Client: My target is the Condensin complex subunit 1 C-terminal domain-containing protein: MSMGDEPLYPIAVLIDELKNDDIQLRLNSIRRLLTIARALGEERTRKELIPFLSENNDDDDEVLLAMAEELGVFIPYVGGVEHAHVLLPPLETLCTVEETCVRDKAVESLCRIGSQMRESDLVDWFIPLVKRLAAGEWFTARVSACGLFHIAYPSASEMLKTELRSIYSQLCQDDMPMVRRSAATNLGKFAATVEPAHLKTDVMSIFEDLTQDVGNLNVDEMKNGEEGWIVVGVDAS

My starting design is a 68-residue minibinder: SLEDMSIEELRELAERETDDPSVEKVMRFNDDFLAEFGGDPGSPITKHLNAFLARYLRRLLRRARRRR

This is the structural model for those sequences.
């Protein structure tokens, strides 16, 4: 597709469209973000569009969901893998919102982007993002953080790996049951990336702590898993 | 202003100003959570939940006032 097939979409036009009272018009603009990014070019997309999205996140959940989804495939439009880190801030914000489906999509998109990022960029940008979410004031941020450790962990130094395992253990002991449930749900994915020596000492300790949280966990499937970890359920709904 | 309202005031206002089904979802979640894990109105868990749900209700009210 070329610019000749689409009208030019400067940031001012996008801003006007996203101010529209009609949710369908706002959704249409978000679903065309890839087209808008092509019209702006890579540099303006990185320097103008992405920061605007990071700052303009007070919308209906349906719009936020679409934004989280679109950003997940944005690497080519910001100039490729070497620039992928610019996509992290808007997704980090979406990881903190109230609606679960938005947070889940934002985590999914962060995993997709993180899987493509250079190791140096994972260290410089992705791991700090995971640590900020894990220390977030709102429990929704800490819930989201649990789903990102399996992406962050392999690229970390030995010192950072030790820190990430410790942070995950703290999430398993979080005051909020929603965080403990998320930690239990994501434990298998995280454990699959952890070195065998640490599985015995650190990850099994985490698993045992989760199984003792009788008000919030169901551990039947975890005890029988051989090919991988089975997510520990919680009985709260 | 919305920032000064309690969770109870925000709930009442949202029920008057919008038919958004998310308001009832928020209130049912709050009731279910407190029945399962809360109890003491002054507990840290209850205070965090109320602050979180107040934030959500304020967002819903702002959207309703934008012509929803």

What is the site like?

Consultant: The target offers an acidic stretch from Asp58 to Glu62, joined by Glu98 and Glu99, and a largely nonpolar surface around Trp138, Phe139, Pro177 and Met178. The binder meets these with helices 2 and 3. The structures and binding effects alike are computed, not measured.

Client: Take S22K and K25R in helix 2, with R63S in helix 3. Which word fits the binding: stronger or weaker?

Consultant: Stronger, by a large predicted margin. Binder Ser22 has no lasting contact, whereas Lys22 forms salt bridges with target Asp61 and Glu99. Binder Arg25 loses the bridge to target Glu99, and Ser63 trades bridges to target Asp60 and Asp61 for a hydrogen bond to Asp60. A lysine between acids plausibly helps, but no edit is isolated. All three carry forward in the incumbent, the best design so far.

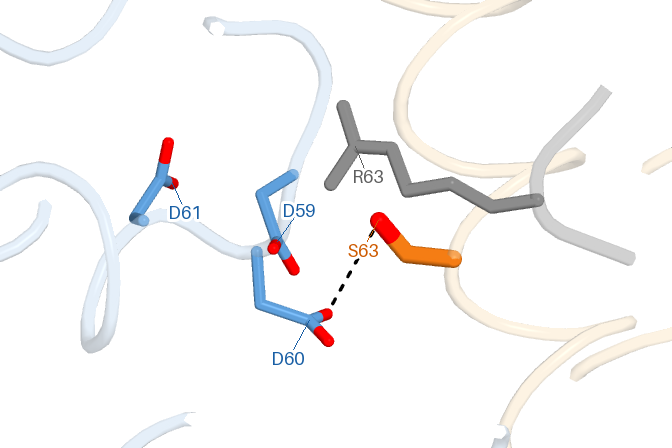
R63S is shown with the old side chain in gray, the new in orange, and target Asp59, Asp60 and Asp61 in blue. Dashes in these pictures mark polar contacts in a single prediction; only those that persist from model to model count as bonds in the text.

Client: Is the variant with V26M, D32S and R55K predicted to strengthen or weaken binding?

Consultant: Predicted to weaken it greatly, so the incumbent stays. There, helix 2's Val26 rests on target Val231, and Asp32 has no regular partner. Helix 3's Arg55 bridges to target Glu98, hydrogen-bonds to the Thr96 backbone and lies against Trp138. Lysine may be unable to replace arginine's broad, flat charged group, but the variant has no reliable placement and the edits cannot be separated.

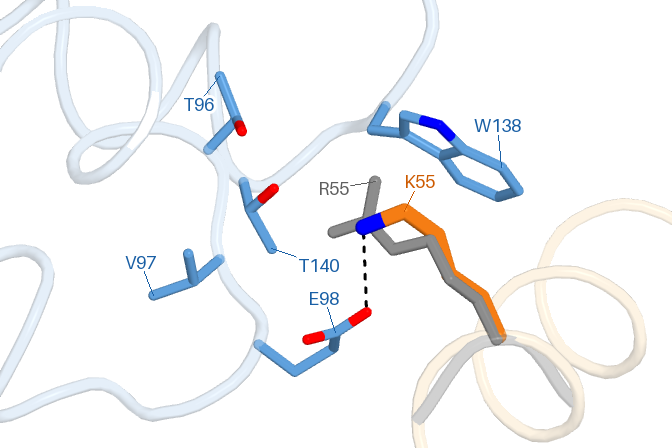
R55K is shown with target Thr96, Glu98 and Trp138.

Client: Does F37Y, in helix 2, push affinity up or down?

Consultant: Neither direction, the predictions suggest. Binder Phe37 sits against target Pro177, Asn216 and Val219, while tyrosine meets Leu217 instead. The aromatic ring seems to find comparable packing despite the added hydroxyl. The incumbent keeps Phe37.

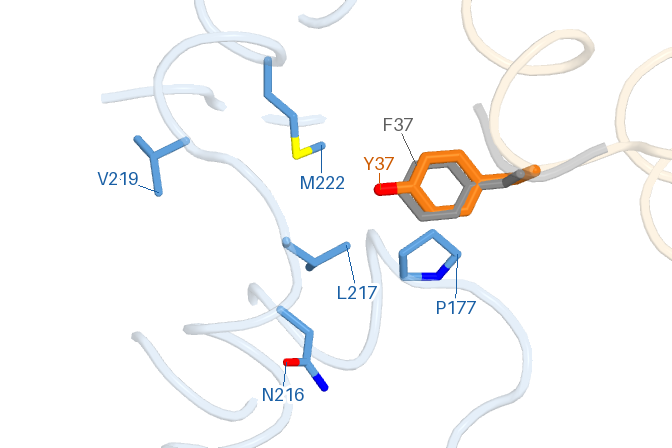
F37Y is shown with target Pro177, Asn216, Leu217 and Val219.

Client: Is complex formation favoured or disfavoured by F37L?

Consultant: Strongly disfavoured, as modelled, so Phe37 stays. Leucine is still hydrophobic, but may lack the reach and flat face to cover target Pro177, Asn216 and Val219. That is only an inference, because this variant yields no trustworthy bound arrangement.

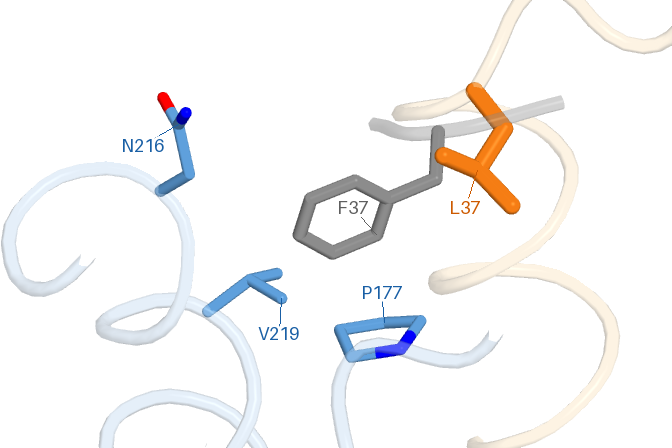
F37L is laid onto the earlier design's pose, beside target Pro177, Asn216 and Val219.

Client: Does D32H, in helix 2, weaken or strengthen the association?

Consultant: It weakens the predicted association and is dropped. Neither aspartate nor histidine here holds a steady contact with the target, so the contacts leave the loss unexplained.

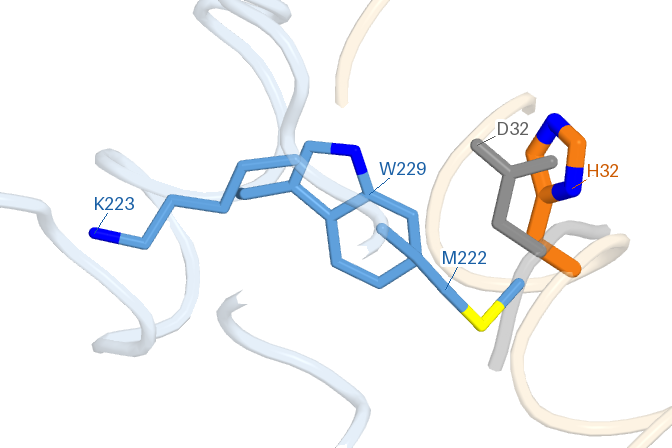
D32H is shown with target Met222, Lys223 and Trp229.

Client: I only have budget for variants that improve binding. Does V26E qualify?

Consultant: It doesn't; predicted binding falls sharply. Binder Val26 lies against target Val231, whereas glutamate meets Gly228 and Trp229. Binder Arg28 gains a salt bridge to target Glu226, but binder Tyr56 loses its hydrogen bonds to target Asp61 and Glu99. A charge probably suits this small nonpolar contact poorly. Val26 stays.

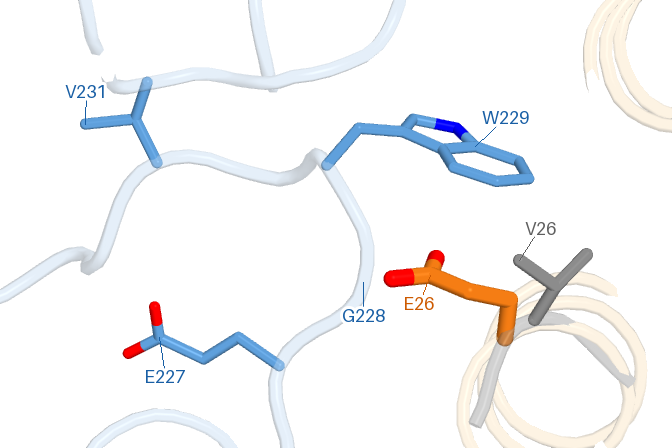
V26E is shown with target Gly228, Trp229 and Val231.

Client: With K22R, F29L and S63R together, is binding stronger or weaker?

Consultant: Much weaker, by prediction. Binder Arg22 keeps the bridge to target Asp61 but not Glu99, and Leu29 in helix 2 loses phenylalanine's packing against target Val232. Binder Arg63 swaps the hydrogen bond to target Asp60 for contacts with Asp58 and Asp59, including a salt bridge, but approaches the target's positive Arg26. Any of these could contribute, and none of the edits is kept.

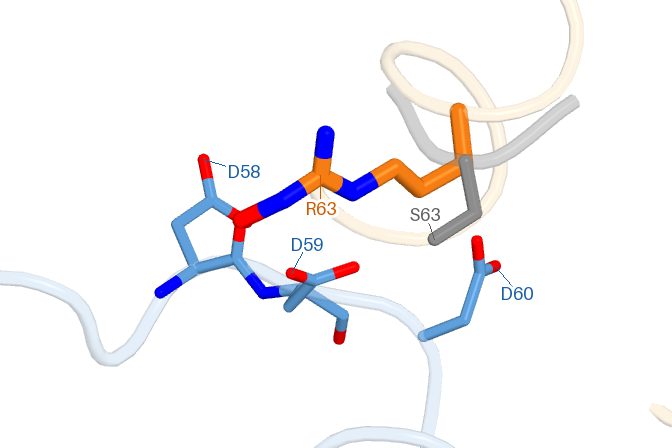
S63R is shown with target Asp58, Asp59 and Asp60.

Client: Is L53T, in helix 3, predicted to strengthen or weaken binding?

Consultant: Predicted to strengthen it, and it joins the incumbent. Binder Leu53 only grazes target Val232, and the smaller, more polar threonine has no persistent partner. Direct contacts do not account for the gain.

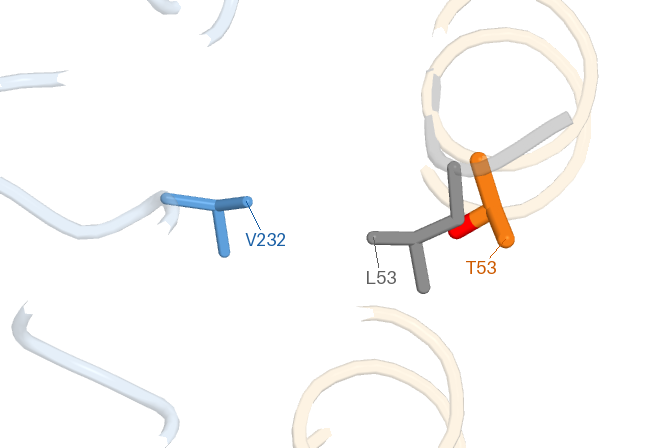
L53T is shown with target Val232.

Client: I'd welcome your opinion on whether R67F, near the end of helix 3, moves affinity up or down.

Consultant: Down, as computed. Binder Arg67 forms a salt bridge with target Asp60, while phenylalanine lies against Asn20, Asp21, Arg26 and Asp59. The binder shifts, and its Arg66 loses a bridge to target Asp59. Packing against such a polar surface seems a poor exchange for paired charges. Arg67 stays.

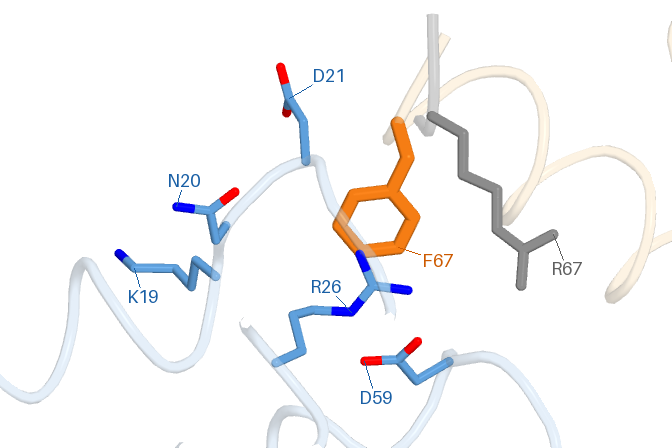
R67F is shown with the old binder laid onto the new pose, near target Asn20, Asp21, Arg26 and Asp59.

Client: Do F29Y, F37V and R59H together favour or disfavour complex formation?

Consultant: They are predicted to disfavour it heavily. Binder Phe29 meets target Met178, Trp229 and Val232 in this incumbent, and tyrosine loses all that, though Val37 still reaches target Pro177. In helix 3, Arg59's salt bridges to target Asp61 and Glu98 give way to a hydrogen bond and packing from the mostly neutral histidine. The binder also shifts. Lost packing and lost charge may both matter, and the incumbent stands.

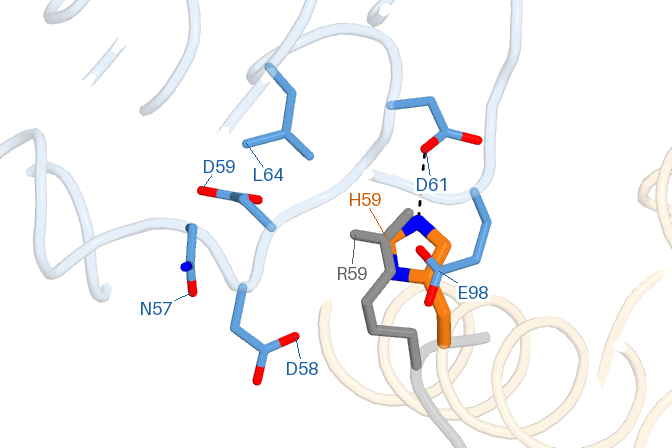
R59H is shown with target Asp59, Asp61 and Glu98.

Client: Does R66Y, in helix 3, weaken or strengthen the association?

Consultant: It weakens it greatly in the predictions. Binder Arg66 bridges to target Asp59 and hydrogen-bonds to the Leu18 backbone, while tyrosine merely brushes Asp21, Arg26 and Asp58. Arginine's polar bonds apparently outweigh any repulsion from nearby target Arg26, and it is retained.

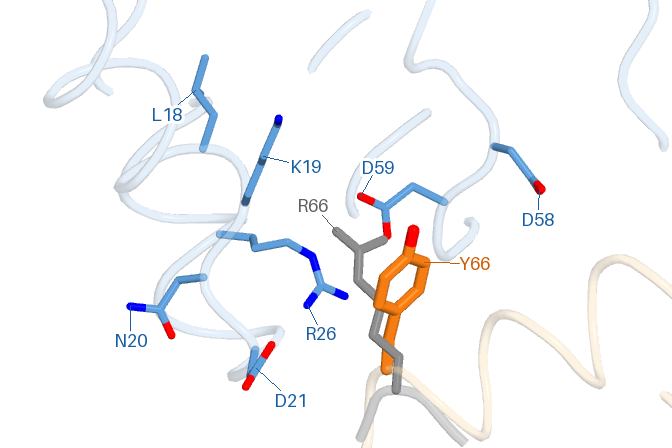
R66Y is shown with target Leu18, Asp21, Arg26, Asp58 and Asp59.

Client: Does A51G, in helix 3, earn a place in a budget reserved for better binding?

Consultant: It doesn't; predicted binding is about flat. Binder Ala51 rests its methyl group on target Trp138, which glycine only skims. That small contact seems to contribute little. The incumbent keeps Ala51.

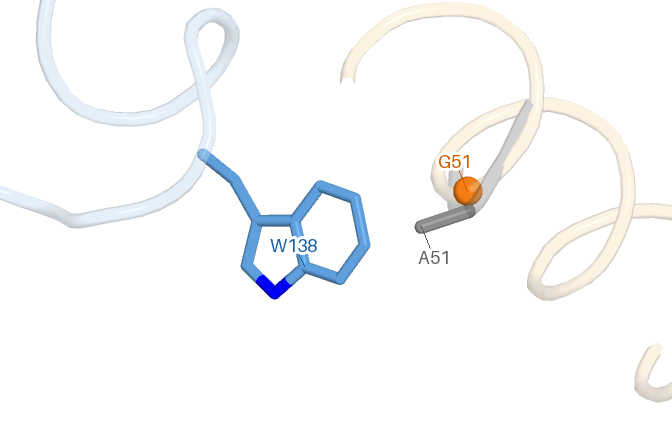
A51G is shown with target Trp138.

Client: Pick the word for binding with K22H, R55W and R59D: stronger or weaker?

Consultant: Far weaker, as modelled, so none carries forward. In the incumbent, these three binder residues supply salt bridges to target Asp61, Glu98 and Glu99. Removing their positive charges and adding an acid plausibly spoils that match. The variant cannot be placed with confidence, however, and no single edit can be blamed.

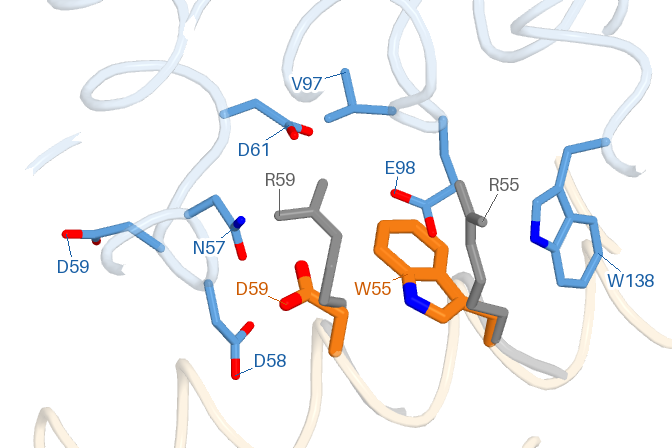
R55W and R59D are laid onto the earlier design's pose, near target Asp59, Asp61, Glu98 and Trp138.

Client: Would you expect Y56H, in helix 3, to push affinity up or down?

Consultant: Down, by prediction. Binder Tyr56 hydrogen-bonds to target Asp61 and Glu99 while leaning on Glu98. Histidine keeps only the Glu98 contact, and the binder shifts. The shorter side chain probably cannot reach as far as tyrosine's hydroxyl. Tyr56 stays.

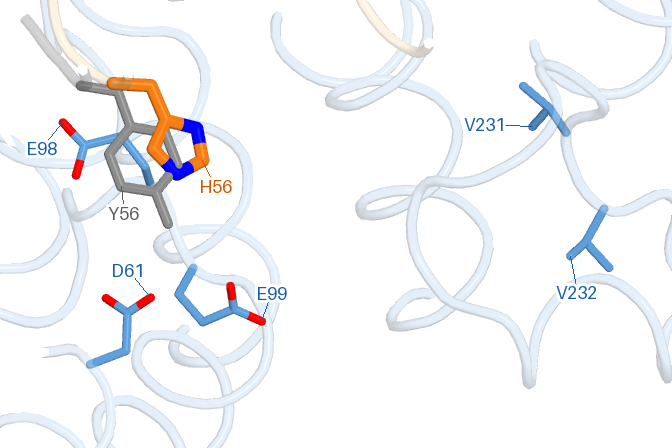
Y56H is shown with target Asp61, Glu98 and Glu99.

Client: Is complex formation favoured or disfavoured by L49M, in helix 3?

Consultant: Favoured, as computed, and this variant becomes the incumbent. Binder Leu49 has no stable contact, while methionine lightly touches target Met178. Binder Glu36 gains a hydrogen bond to the backbone of target Asn218, and binder Phe37 gains packing against target Leu217, although Tyr56 loses its bond to target Glu99. The flexible methionine may help indirectly, by letting helix 2 settle against that loop.

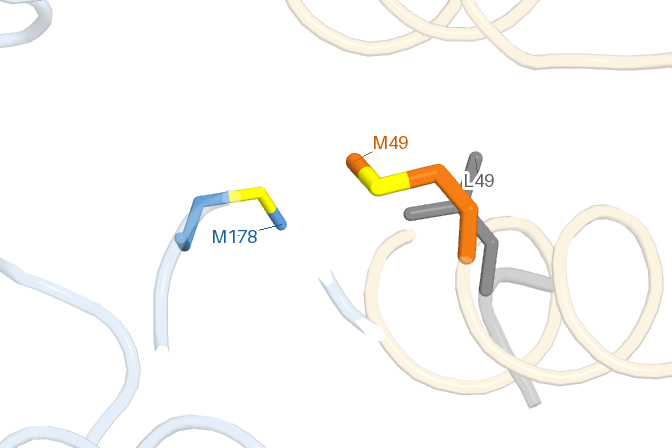
L49M is shown with target Met178.

Client: Which design is best overall?

Consultant: The one carrying S22K, K25R, L49M, L53T and R63S, which has a confidently modelled interface and is predicted to bind far better than the start: SLEDMSIEELRELAERETDDPKVERVMRFNDDFLAEFGGDPGSPITKHMNAFTARYLRRLLRSARRRR

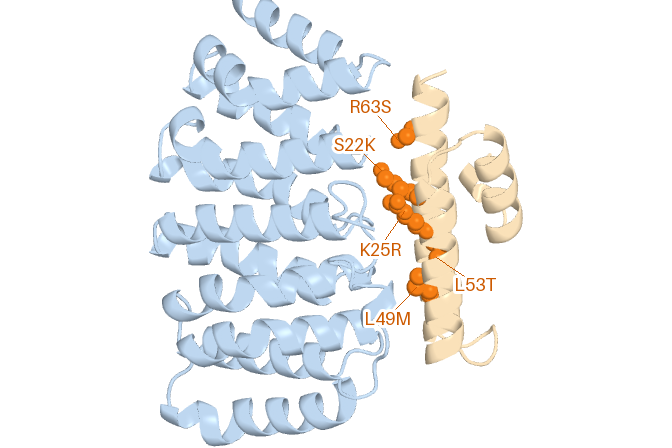
The final complex is shown with the target in pale blue, the binder in pale orange, and side chains that differ from the start as orange spheres.

Client: What does this target want from a binder?

Consultant: The predictions favour positive side chains facing its acids: binder Lys22, Arg55, Arg59, Arg62, Arg66 and Arg67. Single edits support Arg66 and Arg67, while the others rest on combined edits or contacts alone. They also favour tyrosine at binder position 56, reaching target Asp61, a small nonpolar residue at 26 and an aromatic ring at 37. Binder Phe33, His48 and Phe52 cover the target's Trp138 and Pro177 region, though no variant tests them. Met49 and Thr53 are favoured despite little direct contact.

Avoid an acid at binder position 26, leucine at 37, histidine at 32 or 56, and aromatics in place of the salt-bridging arginines. Positive charge also appears to need a well-placed partner, since the best predicted design has a small, neutral serine at 63, right beside the target's acids.